# Mutating a nanobody against a Macrococcus XRE regulator

An aspartate near the end of a helix marks this site on the target, an XRE family transcriptional regulator from Macrococcus. A leucine and an isoleucine follow it, then another aspartate in a loop, placing negative charge on either side of a small hydrophobic patch.

Target sequence, possibly one domain of the protein: MKKERYVKLRVALEERGIKHKEVADLIDVTVGTFSQKINRNKSNFTIDEAAAIAKHLNVTIDELFSD

Starting nanobody (VHH): QVQLVESGGGSVQAGGSLRLSCAASGNTNSIAVMGWFRQAPGKEREGVAALHTVTGRTYYADSVKGRFTVSLDNAKNTVYLQMNSLKPEDTALYYCAARRAGFRGNELDPSNISYWGQGTQVTVSA

Backbone model:
């Protein structure tokens, strides 16, 4: 089954003015690695990374990472 | 909008131990790195130890490796510095420090720090 890119996460970041490099730094990855993860390009977020991002944005994991 | 409050400083004899604590409050969800810096009289502030708050990766100045341990209690937003085998050369004002997510730089470079505590004095007598 084809998995969608994390559109809710991308929109949430845009709405808050939060740059991808900020989130990459937050989860201790490069900006390139973050781009692969948010686009589901042979990469994904770990549960710990998703939890840290959700906490940073003060929302639930489901609000960012579910369909 | 982050406040850092240090505690645990004091005077000890060489070879002794101290444990510093730093409680963070405010908008701590934006903090990527927490750590400790120190400044001796007449010297520049230097990085001692730091850790990444999500991955737990640690960073140490060469002068303290094997003697000092930085750790984090995420539930309390509190970073600790366990200082063992203290030497007179460790005498300094120790500052808690935090860096916001966004800028990736040397974790022990004071110019990259977003928030500073007031400092707690550590004095090691011979």
């Amino acid at each position: 089954m084809k998995k969608e890119r994390y559109v809710k996460l991308r929109v949430a970041l845009e709405e808050r003015g939060i740059k991808h490099k900020e989130v990459a730094d937050l989860i201790d990855v490069t900006v390139g690695t973050f781009s692969q993860k948010i686009n589901r390009n042979k990469s994904n977020f770990t549960i710990d990374e998703a939890a840290a991002i959700a906490k940073h944005l003060n929302v639930t994991i489901d609000e960012l990472f579910s369909d | 909008q982050v406040q850092l409050v240090e505690s645990g400083g004091g005077s000890v004899q060489a070879g002794g131990s101290l444990r510093l604590s730093c409680a963070a409050s405010g908008n701590t969800n934006s903090i990527a790195v927490m750590g400790w810096f120190r400044q001796a009289p007449g010297k520049e502030r230097e990085g001692v130890a730091a850790l990444h708050t999500v991955t737990g990766r640690t960073y140490y100045a060469d002068s303290v490796k094997g003697r000092f341990t930085v750790s984090l209690d995420n539930a309390k937003n509190t970073v600790y510095l366990q200082m063992n085998s203290l030497k007179p050369e460790d005498t300094a004002l120790y500052y808690c420090a935090a860096r916001r997510a966004g800028f990736r730089g040397n974790e022990l470079d004071p110019s990259n720090i977003s928030y500073w505590g007031q400092g707690t004095q550590v004095t090691v007598s011979a």

Residues are numbered sequentially along each chain, without an antibody numbering scheme. All structures and effects on binding come from a prediction model, so they are presumably reasonable guesses, but none is measured.

At the start, the binder's CDR3 loop gathers around the target's D25, and CDR2 faces D28 and the nearby hydrophobic residues. CDR1 reaches the target's K55 and H56 on another helix. Each candidate carries one mutation in the binder and is compared with the reference, the best design so far.

## R104Q

The predicted effect of R104Q is negative. In CDR3, R104 forms salt bridges with the target's D25 and D28 and a hydrogen bond to the backbone of its V29. Glutamine can donate hydrogen bonds but is shorter and uncharged, and the model cannot place this candidate confidently. Arginine's reach and charge probably both help here.

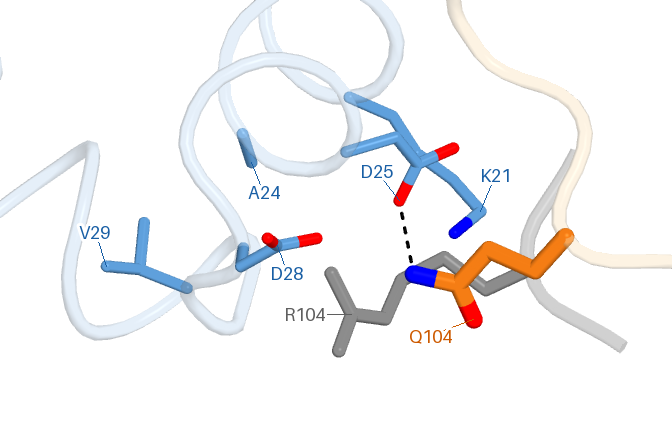
R104Q near the target's D25, D28 and V29, with the old side chain in gray, the new one in orange and target residues in blue. Each close-up shows one of several predicted models, with close polar atoms joined by dashes; the text counts only contacts that most of the models share.

## F103I

F103I gives a much poorer predicted binder. F103, also in CDR3, only grazes the target's D25, yet with isoleucine no reliable pose emerges. So little contact cannot explain the loss. The aromatic ring may instead support the shape of the loop.

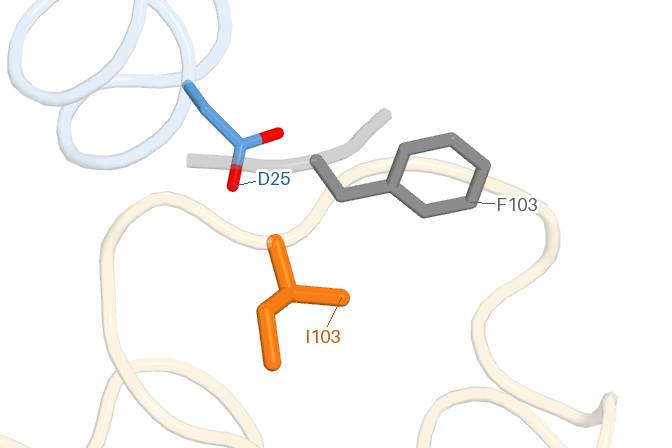
F103I beside the target's D25.

## H52K

For H52K, the predicted effect is strongly positive. In CDR2, H52 hydrogen-bonds to the backbone of the target's D25 and L26 and rests against I27 and D28. Lysine gives up those bonds, stays against D28 and forms a salt bridge with D25. Elsewhere, the binder's S30 gains a hydrogen bond to the target's H56, and the binder's V54 meets I27.

A longer side chain may suit this acidic stretch better, though the neighboring gains could also contribute. This candidate becomes the reference.

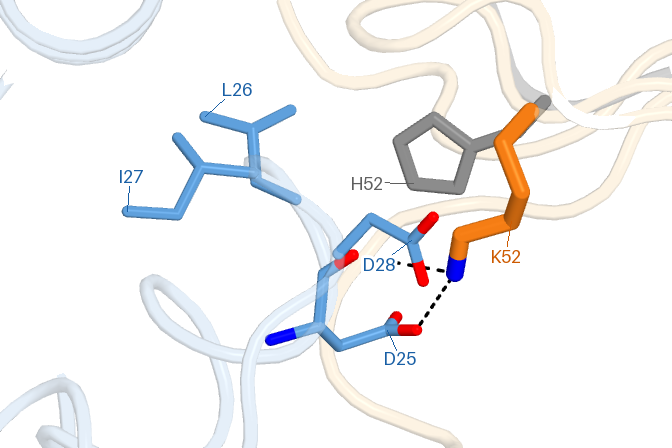
H52K with the target's D25, L26, I27 and D28.

## T55W

T55W makes a poorer predicted binder. The binder's T55, in CDR2, lies against the target's D28 and hydrogen-bonds to it. Tryptophan instead bonds to the backbone of I27 and spreads over I27, D48 and E49.

The binder's A101 now touches the target's E22, and its N29 gains a backbone hydrogen bond to H56. However, N29 no longer leans on the target's K55, and the recently gained S30 and V54 contacts disappear. The large ring seems to shift the interface at a net cost.

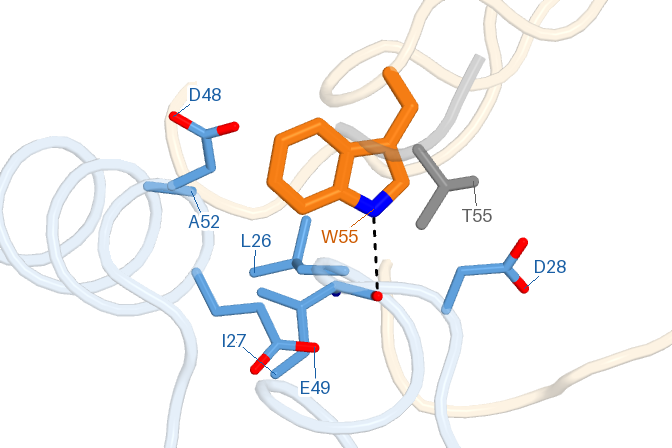
T55W among the target's I27, D28, D48 and E49.

## N29D

The predicted effect of N29D is neutral. In CDR1, N29 sits against the target's K55 and hydrogen-bonds to its backbone. Aspartate lacks the amide donor and loses that bond, while still touching K55. No salt bridge appears despite the opposite charges, and the reference keeps N29.

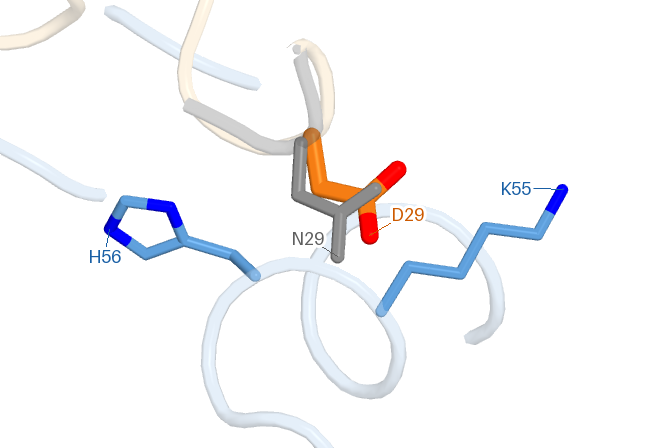
N29D beside the target's K55 and H56.

## V54H

With V54H, the predicted effect is strongly negative. V54 in CDR2 nestles against the target's I27 and A52, both nonpolar. Histidine is larger and more polar, and the candidate has no dependable pose. It probably fits this hydrophobic spot badly.

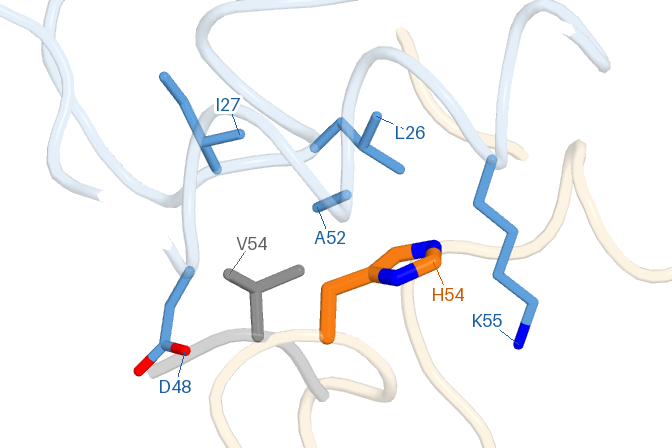
V54H near the target's L26, I27 and A52.

## R99G

R99G is a far poorer predicted binder. R99 in CDR3 forms a salt bridge with the target's D25. Glycine removes the side chain altogether, and the model no longer settles on a pose. The lost charge pair is a likely cause, though glycine may also loosen the loop.

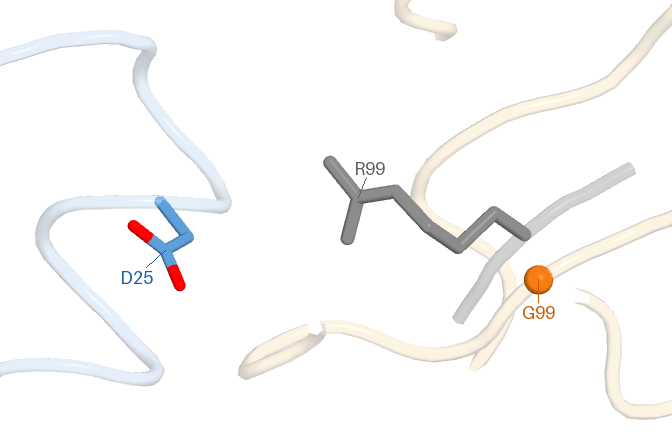
R99G with the target's D25.

## S30N

S30N has a negative predicted effect. In CDR1, S30 hydrogen-bonds to the target's H56, whereas asparagine merely rests against it. The binder's N29 picks up a backbone hydrogen bond to H56, evidently without compensating. Serine's short hydroxyl side chain seems better placed for this partner.

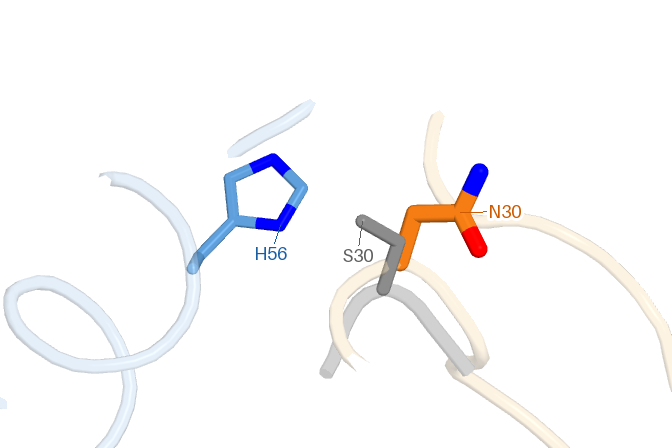
S30N beside the target's H56.

## V54I

The V54I candidate is a poorer predicted binder. Isoleucine preserves the hydrophobic, branched character of the binder's V54 and adds just one carbon. It still touches the target's A52 but loses I27. Together with the histidine result, this suggests a close fit with little room for anything larger than valine.

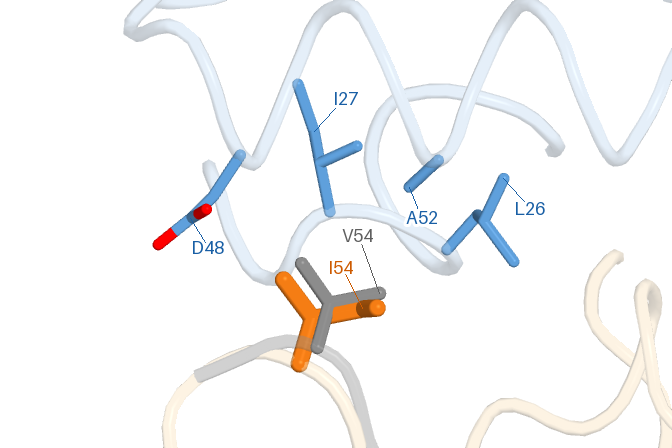
V54I near the target's I27 and A52.

## R99D

The predicted effect of R99D is strongly negative. The mutation replaces the binder's salt bridge to the target's D25 with a short side chain of the same charge as D25, and the predicted arrangement becomes unreliable. Repulsion is plausible, but glycine fares badly too, so losing arginine may be explanation enough.

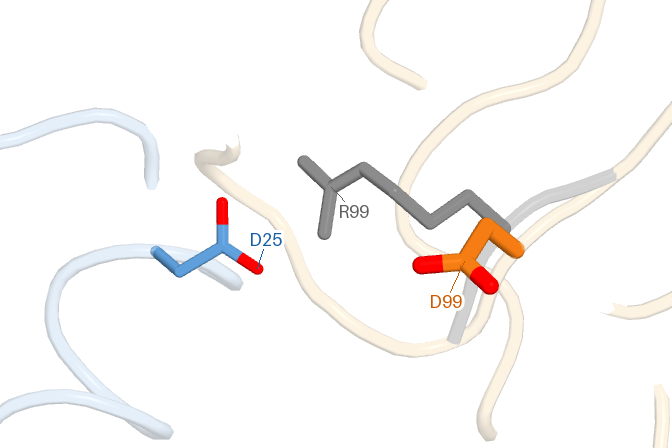
R99D laid onto the reference's pose, with the target's D25.

## T55S

T55S yields a better predicted binder. Like threonine, the binder's new serine touches the target's D28 and hydrogen-bonds to it, so the contacts do not explain the gain. Dropping the methyl group may let the hydroxyl settle more comfortably, which would fit the poorer result with bulky tryptophan. The reference now carries H52K/T55S.

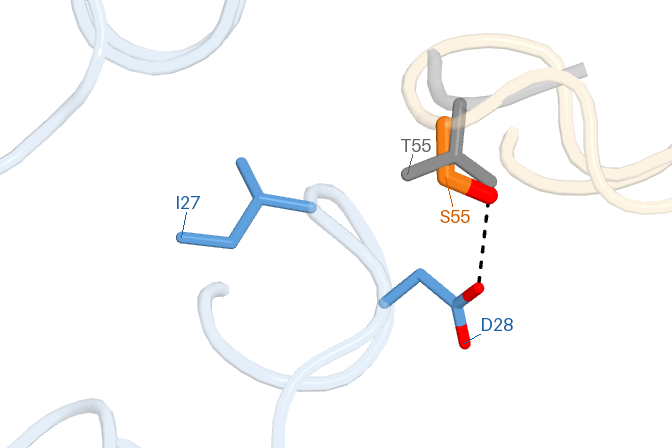
T55S with the target's I27 and D28.

## F103V

For F103V, the predicted effect is negative. Valine, like phenylalanine, makes only glancing contact with the target's D25, so the interface offers no clear reason. Both branched aliphatic replacements at binder position 103 do worse than the ring, consistent with a role for F103 in shaping CDR3.

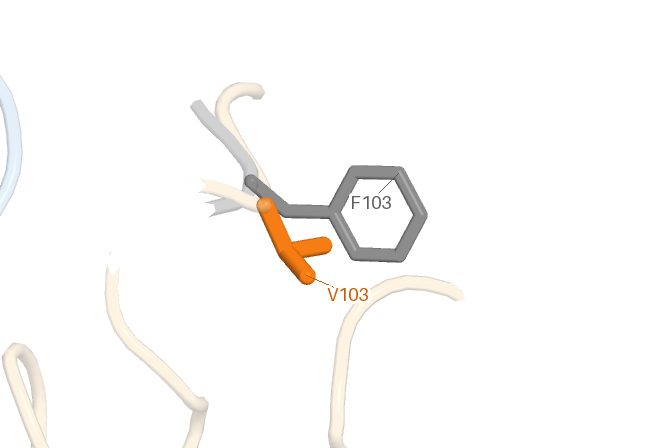
F103V, with no target residue close enough to be drawn.

## K52R

K52R has a positive predicted effect. In the current reference, the binder's K52 forms salt bridges with the target's D25 and D28 and lies against D28. Arginine retains all of this and adds a hydrogen bond to the backbone of D25. Its broad guanidinium group can donate in several directions, which may account for the gain. R52 joins S55 in the reference.

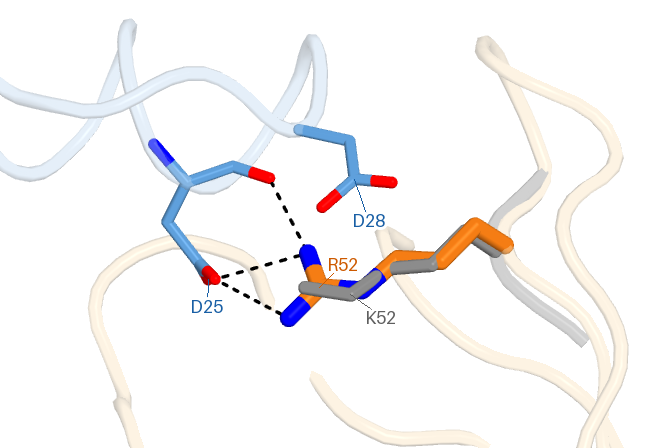
K52R with the target's D25 and D28.

## N29H

N29H is about as good a predicted binder as the reference. Histidine loses the binder's hydrogen bond to the backbone of the target's K55, but stays against that residue and keeps its own backbone bond to H56. As with aspartate, the lost bond seems to matter little. N29 stays.

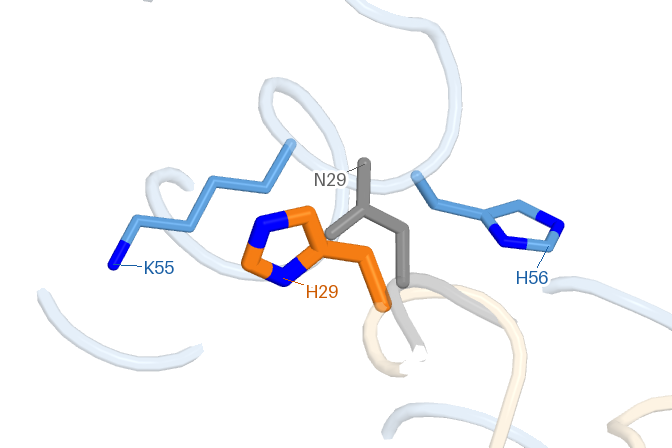
N29H beside the target's K55 and H56.

## R52Y

The predicted effect of R52Y is roughly neutral. Tyrosine remains against the target's D28 but gives up the salt bridges to D25 and D28 and the bond to D25's backbone. Meanwhile, the binder's A32 comes into contact with D25.

The contacts do not readily explain why so much can be lost at no cost. Positive charge is apparently not essential at binder position 52, and what lysine, arginine and tyrosine share over histidine may be reach. The reference keeps R52.

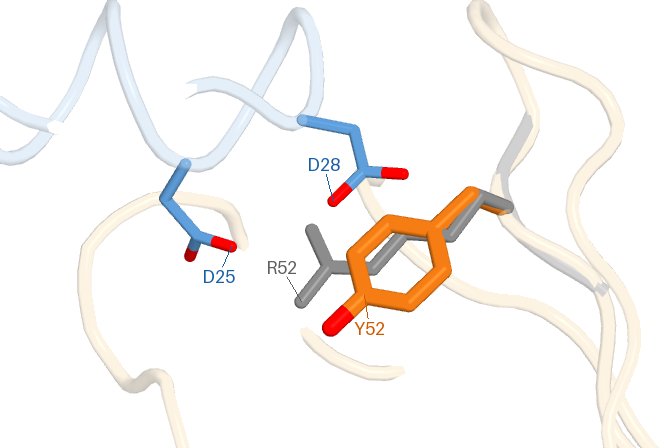
R52Y with the target's D25 and D28.

## R99L

R99L produces a poorer predicted binder. Leucine offers nonpolar bulk in place of the binder's salt bridge to the target's D25, and it makes no consistent contact with the target. Glycine, aspartate and leucine all fall short of arginine, pointing to the charge pair as the useful feature.

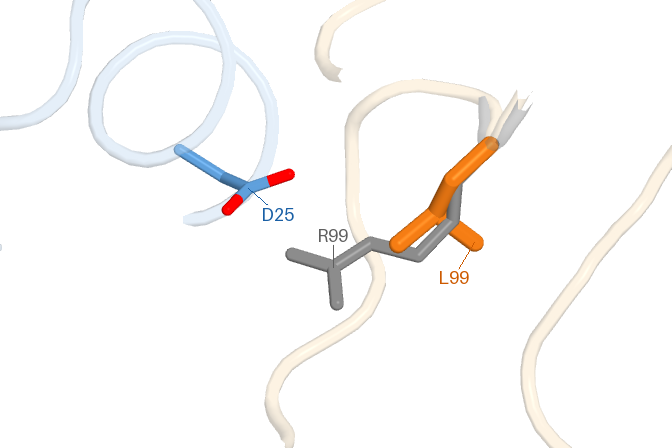
R99L with the target's D25.

## Y59F

With Y59F, the predicted effect is negligible. Y59 in CDR2 just brushes the target's D28, and phenylalanine, lacking the hydroxyl, has no persistent target contact. That marginal interaction appears to contribute little. The mutation is not carried forward.

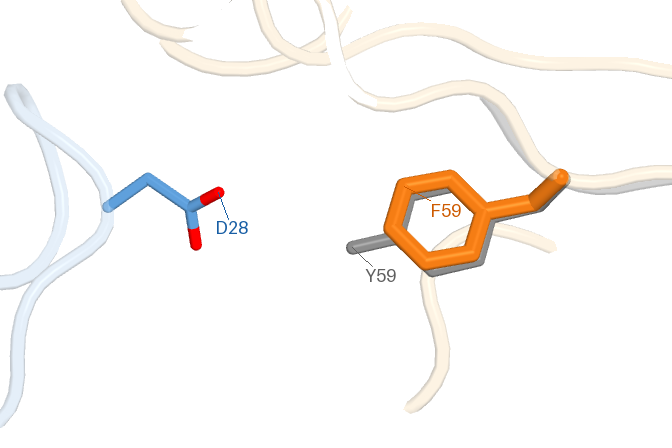
Y59F near the target's D28.

## G102T

G102T is neither a better nor a poorer predicted binder. G102 in CDR3 hydrogen-bonds to the target's D25 through its backbone, and threonine does the same, while the binder's A32 gains contact with D25. A backbone bond can survive a side-chain change if the loop keeps its shape, as seems to happen here. The reference retains glycine.

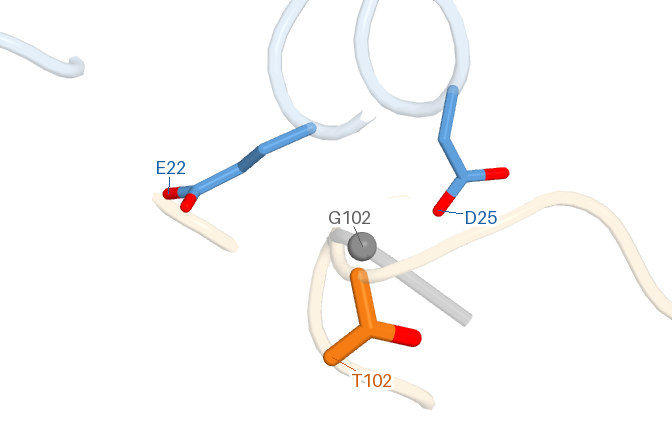
G102T near the target's E22 and D25.

## The final design

The best design carries H52R/T55S, reached by way of lysine at position 52. It is a much better predicted binder than the starting nanobody, and the model is confident in its interface.

Final sequence: QVQLVESGGGSVQAGGSLRLSCAASGNTNSIAVMGWFRQAPGKEREGVAALRTVSGRTYYADSVKGRFTVSLDNAKNTVYLQMNSLKPEDTALYYCAARRAGFRGNELDPSNISYWGQGTQVTVSA

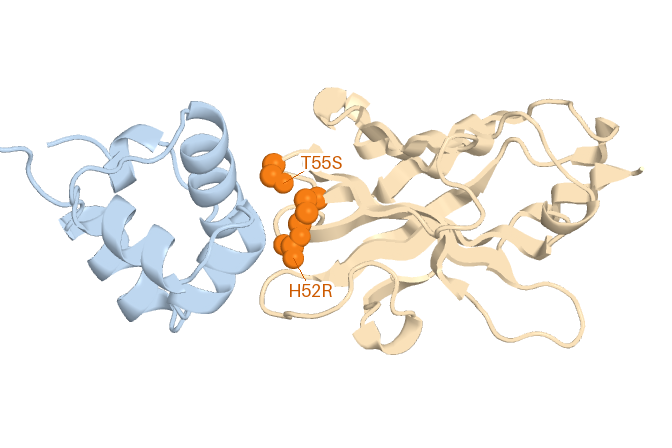
The whole final complex, with the target in pale blue, the binder in pale orange and the side chains that differ from the start as orange spheres.

## What this target wants from a binder

The predictions favor surrounding the target's D25 and D28 with positive charges and hydrogen-bond donors. In the final design, the binder's R99 pairs with D25, R57 (never varied) with D28, and R52 with both. Arginine is clearly preferred at 99, while at 52 tyrosine does about as well. R104 is also worth keeping, although in the final model it lies against D25 and bonds to the backbone of the target's V29 without its original salt bridges.

Nearby, the predictions favor small, closely fitting side chains. Valine at binder position 54 sits among the target's L26, I27, E49 and A52. Serine at 55 offers a hydroxyl to the target's D28, and serine at 30 does so to H56. Phenylalanine is favored at 103, perhaps for loop shape, even though its hydrogen bond to D25 in the final model uses only the backbone. Binder positions 29, 59 and 102 tolerate the mutations tried, without gain.

The changes to avoid, by these predictions, are removing the arginines at 99 or 104, enlarging the side chains at 30, 54 or 55, and replacing the ring at 103 with a branched aliphatic side chain.